# Fitting a minibinder to thioredoxin

How can a binder cover exposed hydrophobic side chains while also satisfying the charges and backbone polar groups beside them? That is the problem at this site on a thioredoxin from Campylobacterota, where a largely nonpolar helix lies among more polar loops. All structures and binding outcomes here are predictions from a modeled interface, not measurements.

Target sequence: MKKITISLILIVLTLLAHDFGNVPEKKLSQIKKDRPLMVMIGKTHCIWCDSMAPQIKEIKEQYPKTVIYYMNVDKAPLDAINNNISELPVQLFYDKNGKEVARHVGYINKKGLLEYLRKYGVLVE

Starting minibinder, 78 residues: DEARQEAQFLFFYLSKLKKMDLDENEKKELADIYVKMFDYLSVYGSPKYSKSEKKEFRKEFKKAFKLLKKLLKKKKKQ

Computed backbone of the complex, before any changes:
């Protein structure tokens, strides 16, 4: 009983570290960039990435047509290198033509992230 | 601090290597170096990790840095 309970807690903590809800996980090279979108870049062991995950989950739940992806650099290190990811977390913003029009480096809360999503035409209300 | 300065040197070397023709094995090596480097950068200031855990991540970071310099030296001879 106690071993099963401890295992469930560890599973939940691991899921929370990676839980972006309805936000799909893809490598940057695999994302079709034919509309305004944001890519959240993170990794395992990143406390500030973990802090952002529930807030991005809330945004996707509130704005389900807003296109957001998550990329874990542990699973896509070459994509991260090719896109000059040298600090984490990072949020990349693309226009409808696949051009990166902005990036934010570091932690940003839900309110600030919504301002970015509006500014760069990513948010679909 | 010393870890952040070492990371800056590592990313400088990464920027040089990504401009070179790397074969598939060299790309895999570079990818592993990148992951190990960021493992330590993600943990060294975190309260979630013990001193002992951080020391193990630091050890892997130092190995990765040596491999990065070796790969760069190898590619500069080509």
């Amino acid at each position: 009983m106690k071993k099963i309970t401890i295992s469930l807690i560890l599973i939940v903590l691991t899921l929370l570290a990676h839980d972006f809800g309805n936000v799909p996980e893809k490598k940057l090279s695999q994302i079709k960039k034919d509309r305004p979108l944001m890519v959240m870049i993170g990794k395992t062991h990143c406390i500030w990435c973990d802090s952002m995950a529930p807030q991005i989950k809330e945004i996707k739940e509130q704005y389900p047509k807003t296109v957001i992806y998550y990329m874990n650099v542990d699973k896509a290190p070459l994509d991260a290198i090719n896109n000059n990811i040298s600090e984490l977390p990072v949020q990349l913003f693309y226009d409808k033509n696949g051009k990166e029009v902005a990036r934010h480096v570091g932690y940003i809360n839900k309110k600030g992230l919504l301002e970015y999503l509006r500014k760069y035409g990513v948010l679909v209300e | 601090d010393e870890a952040r300065q070492e990371a800056q040197f590592l990313f400088f070397y990464l920027s040089k290597l990504k401009k070179m023709d790397l074969d598939e094995n060299e790309k895999k090596e570079l990818a592993d170096i990148y992951v190990k480097m960021f493992d330590y950068l993600s943990v060294y200031g975190s309260p979630k990790y013990s001193k002992s855990e951080k020391k193990e991540f630091r050890k892997e970071f130092k190995k990765a840095f040596k491999l990065l310099k070796k790969l760069l030296k190898k590619k500069k001879k080509q």

Each step mutates the baseline, the best binder so far, and is compared with it. Residues belong to the binder unless identified as the target's.

## 1. V35D

V35, on helix 2, rests against target D74 and P77. Does the binder bind better with V35D?

No, the prediction is far worse, and the baseline stays. No reliable bound arrangement emerges. The aspartate probably puts a negative charge beside target D74 while giving up nonpolar contact with the proline.

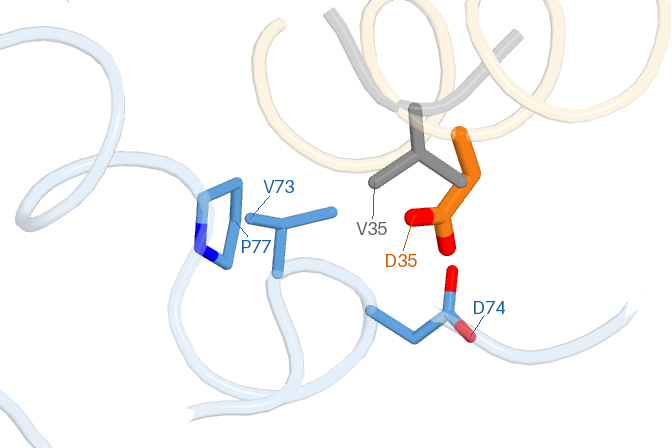
V35D near target V73, D74 and P77, with the old side chain gray, the new one orange and target residues blue. The close-ups each come from a single predicted structure, whose polar contacts are dashed; the description keeps to bonds found in a majority of the models.

## 2. F11L and K48H

F11 on helix 1 touches target S86, and loop residue K48 forms a salt bridge with target D50. Before F11L and K48H go on the order sheet, do they hurt binding?

Yes, predicted binding suffers, so neither is kept. L11 still meets target S86, H48 trades the salt bridge for contact with target I47, and S42 and Y49 stop packing against target H45. The lost charge pair may matter, but either mutation could be responsible.

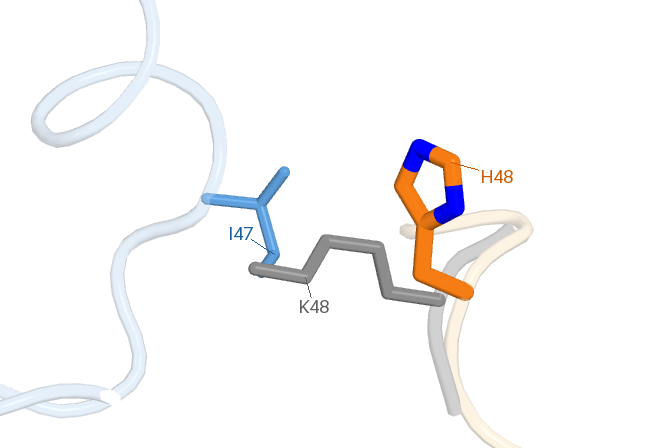
K48H near target I47, with the old binder laid onto the new pose.

## 3. V43Y and F57V

V43 on helix 2 and F57 on helix 3 both contact target H45. Would binding be better or worse after V43Y and F57V?

Far worse, as modeled, and the pair is dropped. Neither new residue holds a steady target contact. K18 gains a hydrogen bond to the backbone of target I81, but Y34 loses target V73. Enlarging one side chain while shrinking the other may spoil the fit around the histidine.

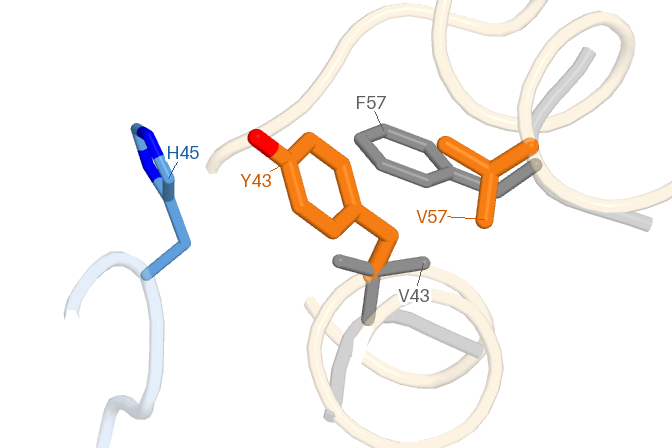
V43Y and F57V with target H45.

## 4. F38Y and P47T

F38 on helix 2 lies against target K43, S86, E87 and L88, while loop residue P47 has no steady partner. Do F38Y and P47T improve binding?

No, it is predicted to be far worse, and both are discarded. The complex cannot be modeled with confidence. The added hydroxyl may fit poorly, or the loop may need proline's rigidity.

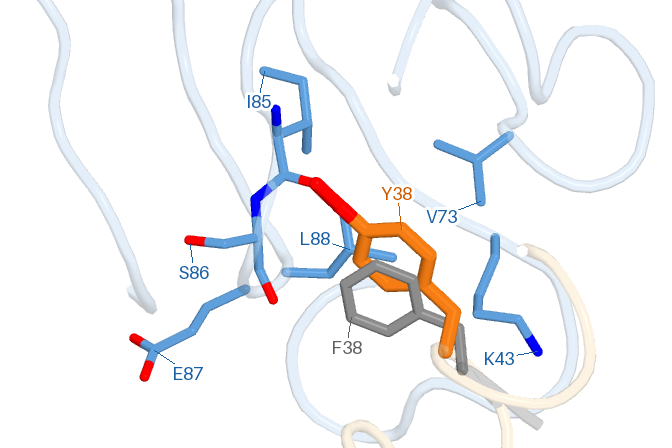
F38Y among target K43, S86, E87 and L88.

## 5. E2P

E2, at the start of helix 1, makes no lasting target contact. Would ordering E2P cost any binding?

No, it is essentially neutral in the prediction, and the baseline is unchanged. P2 also stays off the target, though S42 loses contact with target H45. Proline is often tolerated in a helix's first turn, which may apply here.

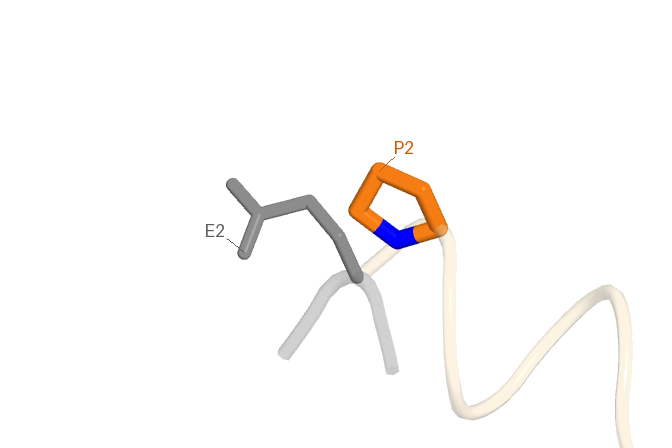
E2P, with no target residue close enough to draw.

## 6. S15F

S15 on helix 1 has no consistent partner on the target. Is binding stronger or weaker after S15F?

Neither: it is expected to be similar, so S15 stays. F15 reaches target N84 and S86, and K18 gains hydrogen bonds to the backbone of target I81 and N82. These extra contacts bring no clear benefit, for reasons the structure leaves open.

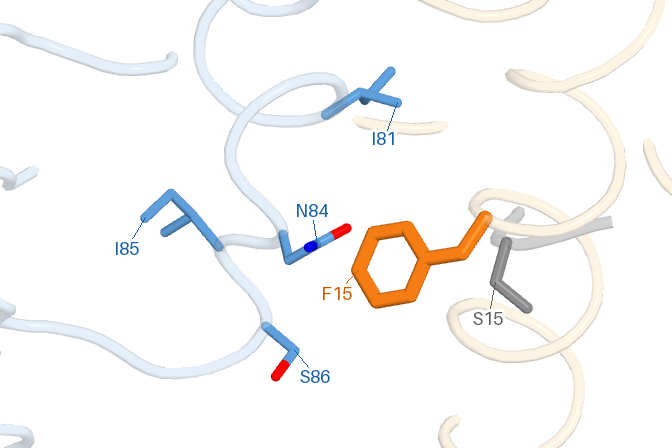
S15F near target I81, N84, I85 and S86.

## 7. F38I and S42V

On helix 2, F38 meets target K43, S86, E87 and L88, and S42 touches target H45. Does the binder do better with F38I and S42V?

Yes, predicted binding improves, and this becomes the baseline. I38 retains target S86, E87 and L88, while V42 takes up target K43 and L88. F11 gains target N84 and K18 gains packing and a backbone hydrogen bond at target N82, while some packing against target H45 and D74 disappears. Two branched nonpolar residues may cover target L88 better, though their contributions cannot be separated.

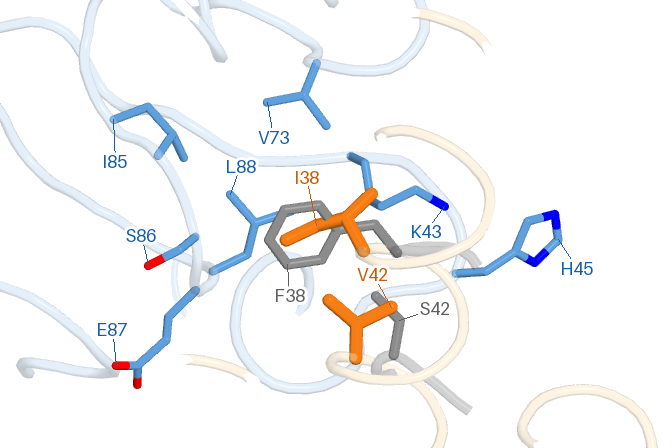
F38I and S42V among target K43, H45, S86, E87 and L88.

## 8. A31I

A31 on helix 2 sits against target P77 and L78. Before A31I is ordered, does it harm binding?

Yes, computed binding weakens, so alanine remains. I31 touches only target P77. L41 gains target E87, but Y34 loses target V73 and K18 loses its hydrogen bond to target N82. The bulkier residue probably disturbs a close approach between helices.

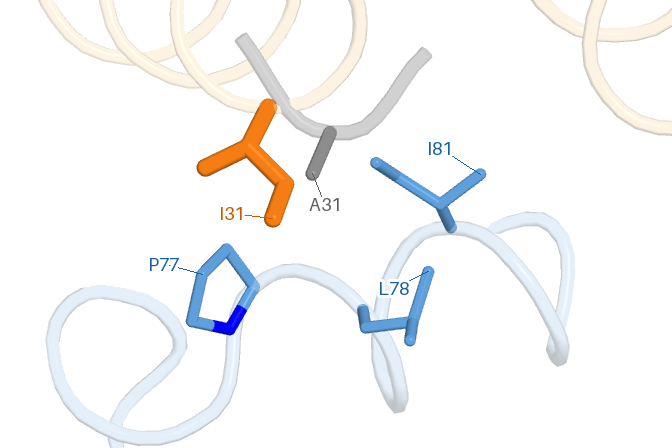
A31I facing target P77, L78 and I81.

## 9. D39Q and Y49T

D39 on helix 2 forms a salt bridge with target K43, close to the like charge of target D74. Loop residue Y49 now only grazes target H45. Would the binder hold the target more or less tightly after D39Q and Y49T?

Far less tightly, by prediction, and neither mutation is carried forward. Q39 hydrogen bonds to target K43, and T49 finds no steady partner. V42 loses target K43, and K48 replaces P47 against target I47. The salt bridge may be worth more than relief from repulsion, although Y49T could contribute.

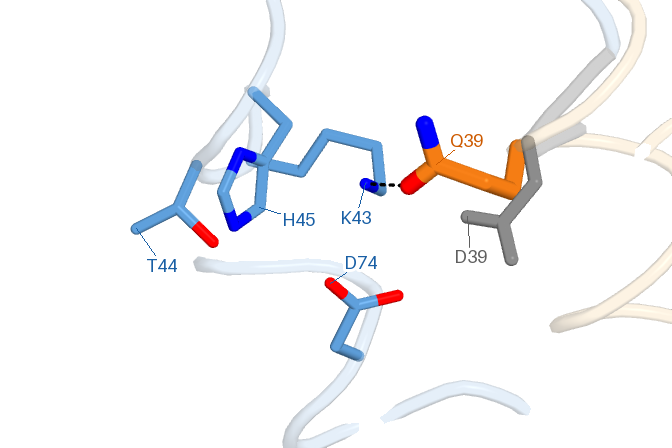
D39Q near target K43, T44, H45 and D74.

## 10. Y34F

Y34 on helix 2 nestles among target V73, P77, A80, I81 and I85, hydrogen bonding to the backbone of the last. Is binding better with Y34F?

No, it is computed to be far worse, and tyrosine stays. F34 keeps the other partners but loses target I85, and K18 loses its hydrogen bond to target N82. Since only a hydroxyl is removed, its bond to the target backbone is probably a key anchor.

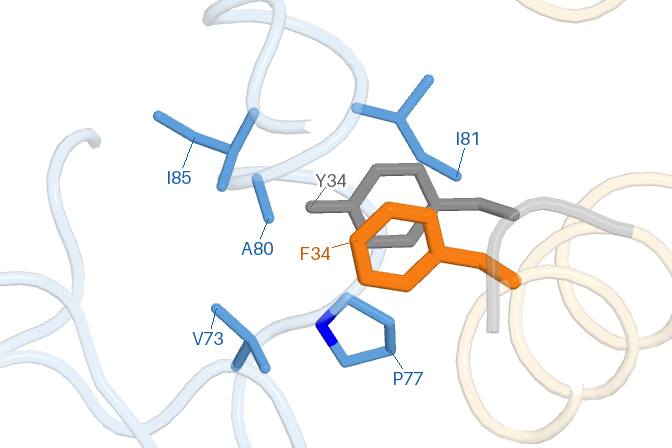
Y34F among target V73, P77, A80, I81 and I85.

## 11. L10Y and F11Y

On helix 1, L10 contacts target S86 and F11 contacts target N84. If L10Y and F11Y go into an order, does binding suffer?

Yes, the prediction is worse, and the baseline holds. Y10 has no stable contact. Y11 packs against target N84 and S86 and hydrogen bonds to target N84 and the I81 backbone. K48 gains target I47, while K18 lets go of target N82. The new bonds may not repay the lost contacts and the cost of taking a hydroxyl out of water.

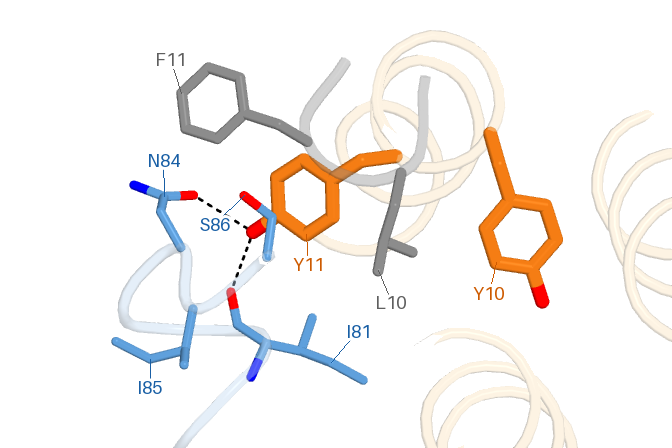
L10Y and F11Y near target I81, N84, I85 and S86.

## 12. F11Y and Y34I

F11 touches target N84, while Y34 spans target V73, P77, A80 and I81 and bonds to the target's I85 backbone. Does binding rise or fall after F11Y and Y34I?

It is predicted to fall sharply, so both are set aside. No convincing placement on the target is found. Losing the ring and hydroxyl of Y34 is the likely cause, given step 10, but F11Y may share in it.

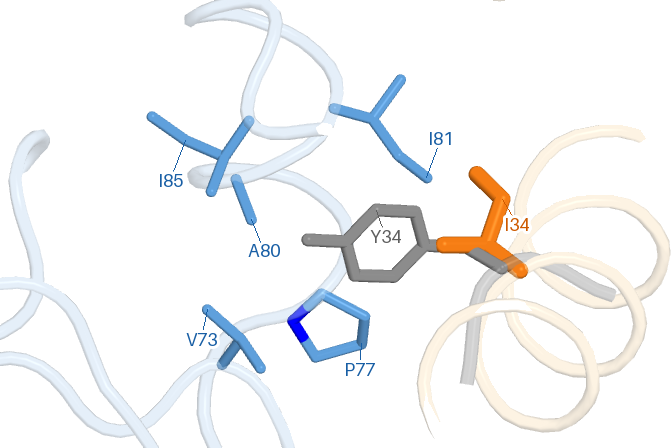
Y34I, laid onto the earlier design's pose, among target V73, P77, A80, I81 and I85.

## 13. V35T and S46D

V35 on helix 2 contacts target P77, and loop residue S46 just brushes target I47. Does the binder bind better with V35T and S46D?

Yes, better in the prediction, and both join the baseline. T35 lightly touches target D74 and P77, while D46 packs against target I47 in place of P47. Target N84 gains contact with L14 and a hydrogen bond from the F11 backbone, while K18 loses its bond to target N82. Uncharged and shaped like valine, threonine may fit where aspartate does not, but the gain could come from either mutation.

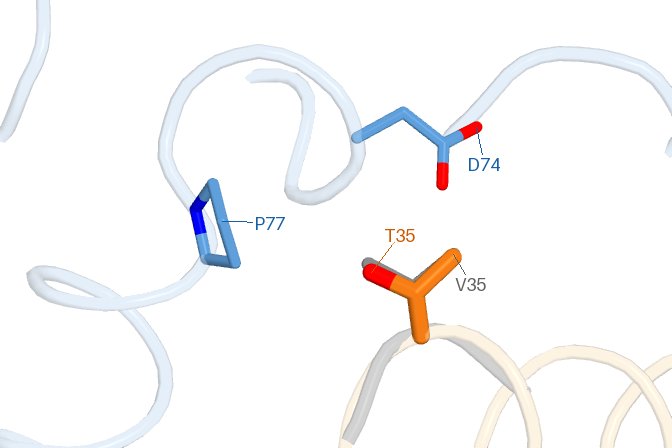
V35T beside target D74 and P77.

## 14. Y34L

Y34 still lies among target V73, P77, A80, I81 and I85, with its hydrogen bond intact. Before Y34L goes on the order sheet, does it hurt?

Yes, predicted binding suffers greatly, and Y34 is retained. The binder has no dependable position on the target. Leucine lacks both the ring and the hydroxyl, suggesting that hydrophobicity alone is not enough here.

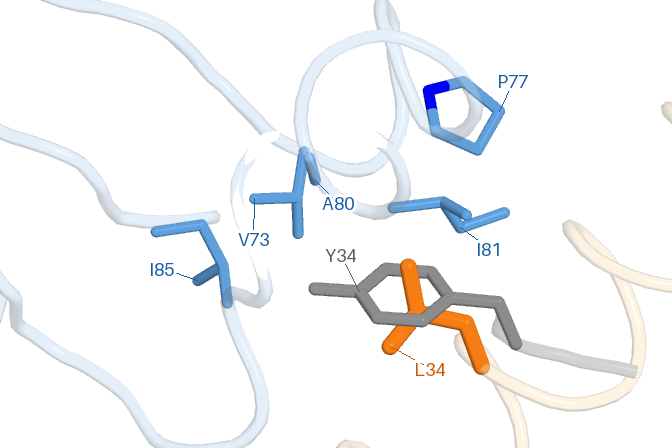
Y34L, laid onto the earlier design's pose, with target V73, P77, A80, I81 and I85.

## 15. L14T and A31M

L14 on helix 1 meets target I81 and N84, and A31 meets target P77. Would binding be better or worse after L14T and A31M?

Far worse, as computed, so the baseline stands. T14 keeps only target I81, while M31 touches target P77 and L78. F11 loses its hydrogen bond to target N84, K27 leaves target L78, and Y34 stops packing against target I85. Crowding at position 31 would agree with step 8, though losing the leucine may also matter.

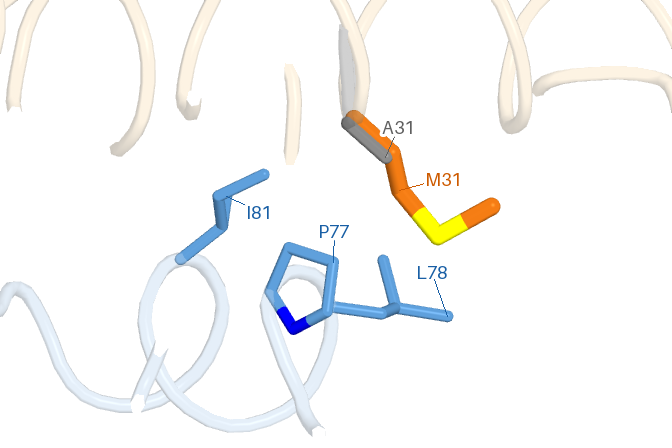
A31M facing target P77, L78 and I81.

## 16. K27E and D39I

On helix 2, K27 leans on target L78, and D39 pairs with target K43 near target D74. Do K27E and D39I strengthen binding?

No, modeled binding is far worse, and neither is adopted. E27 still meets target L78, but I39 scarcely reaches target K43. Helix 1 exchanges several contacts, gaining a salt bridge from R4 to target E87 but losing the F11 hydrogen bond to target N84. As in step 9, losing the D39 salt bridge is a plausible cause that is not tested alone.

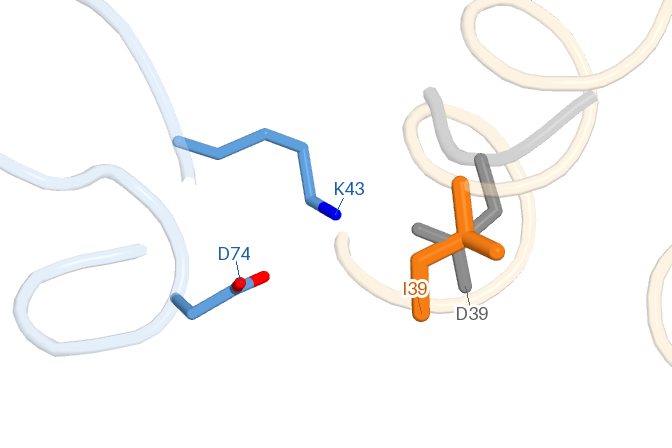
D39I near target K43 and D74.

## 17. K18G

K18 on helix 1 rests against target N82. Would ordering K18G hurt binding?

No, it is actually predicted to help, and it enters the baseline. G18 only skims target I81 and N82. F11 gains target I81 and I85, and R4 forms a salt bridge with target E87, while A7 and L10 lose contacts and F11 loses its backbone hydrogen bond. Removing the long side chain may let helix 1 settle more favorably.

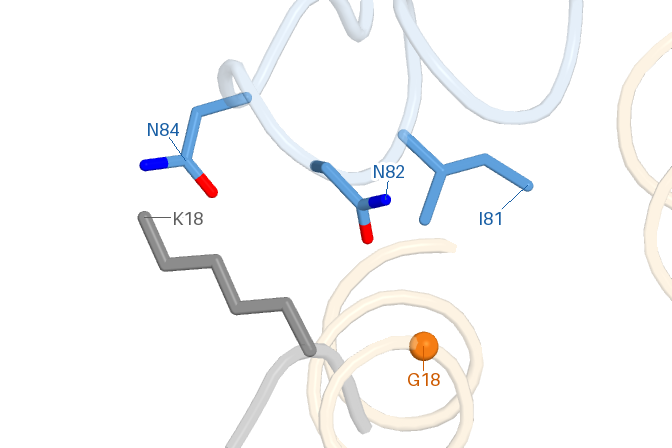
K18G near target I81, N82 and N84.

## What does this target want from a binder?

The best design overall comes from step 17 and carries K18G, V35T, F38I, S42V and S46D. It is predicted to bind far better than the start, with a confidently modeled interface.

Final sequence: DEARQEAQFLFFYLSKLGKMDLDENEKKELADIYTKMIDYLVVYGDPKYSKSEKKEFRKEFKKAFKLLKKLLKKKKKQ

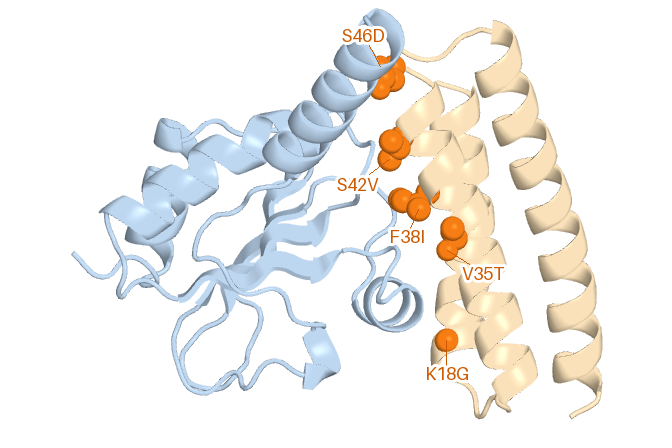
The final complex, with the target pale blue, the binder pale orange and side chains that differ from the start as orange spheres.

The predictions most clearly favor tyrosine at binder position 34, with its ring against target V73, P77, A80 and I81 and its hydroxyl bonded to the target's I85 backbone. Around it, they favor a small residue at 31 and uncharged threonine or valine at 35, while K27 and L30 cover target L78.

On evidence from paired mutations, they also favor branched nonpolar residues at 38 and 42 over target L88, aspartate at 39 opposite target K43, and possibly aspartate at 46 beside target I47. On helix 1, the preferred arrangement has F11 across target I81 and N84 through S86, R4 paired with target E87, and glycine at 18.

The predictions argue against replacing Y34, adding bulk at 31, placing a negative charge at 35 and, less certainly, removing the one at 39. Extra contacts alone do not reliably improve predicted binding.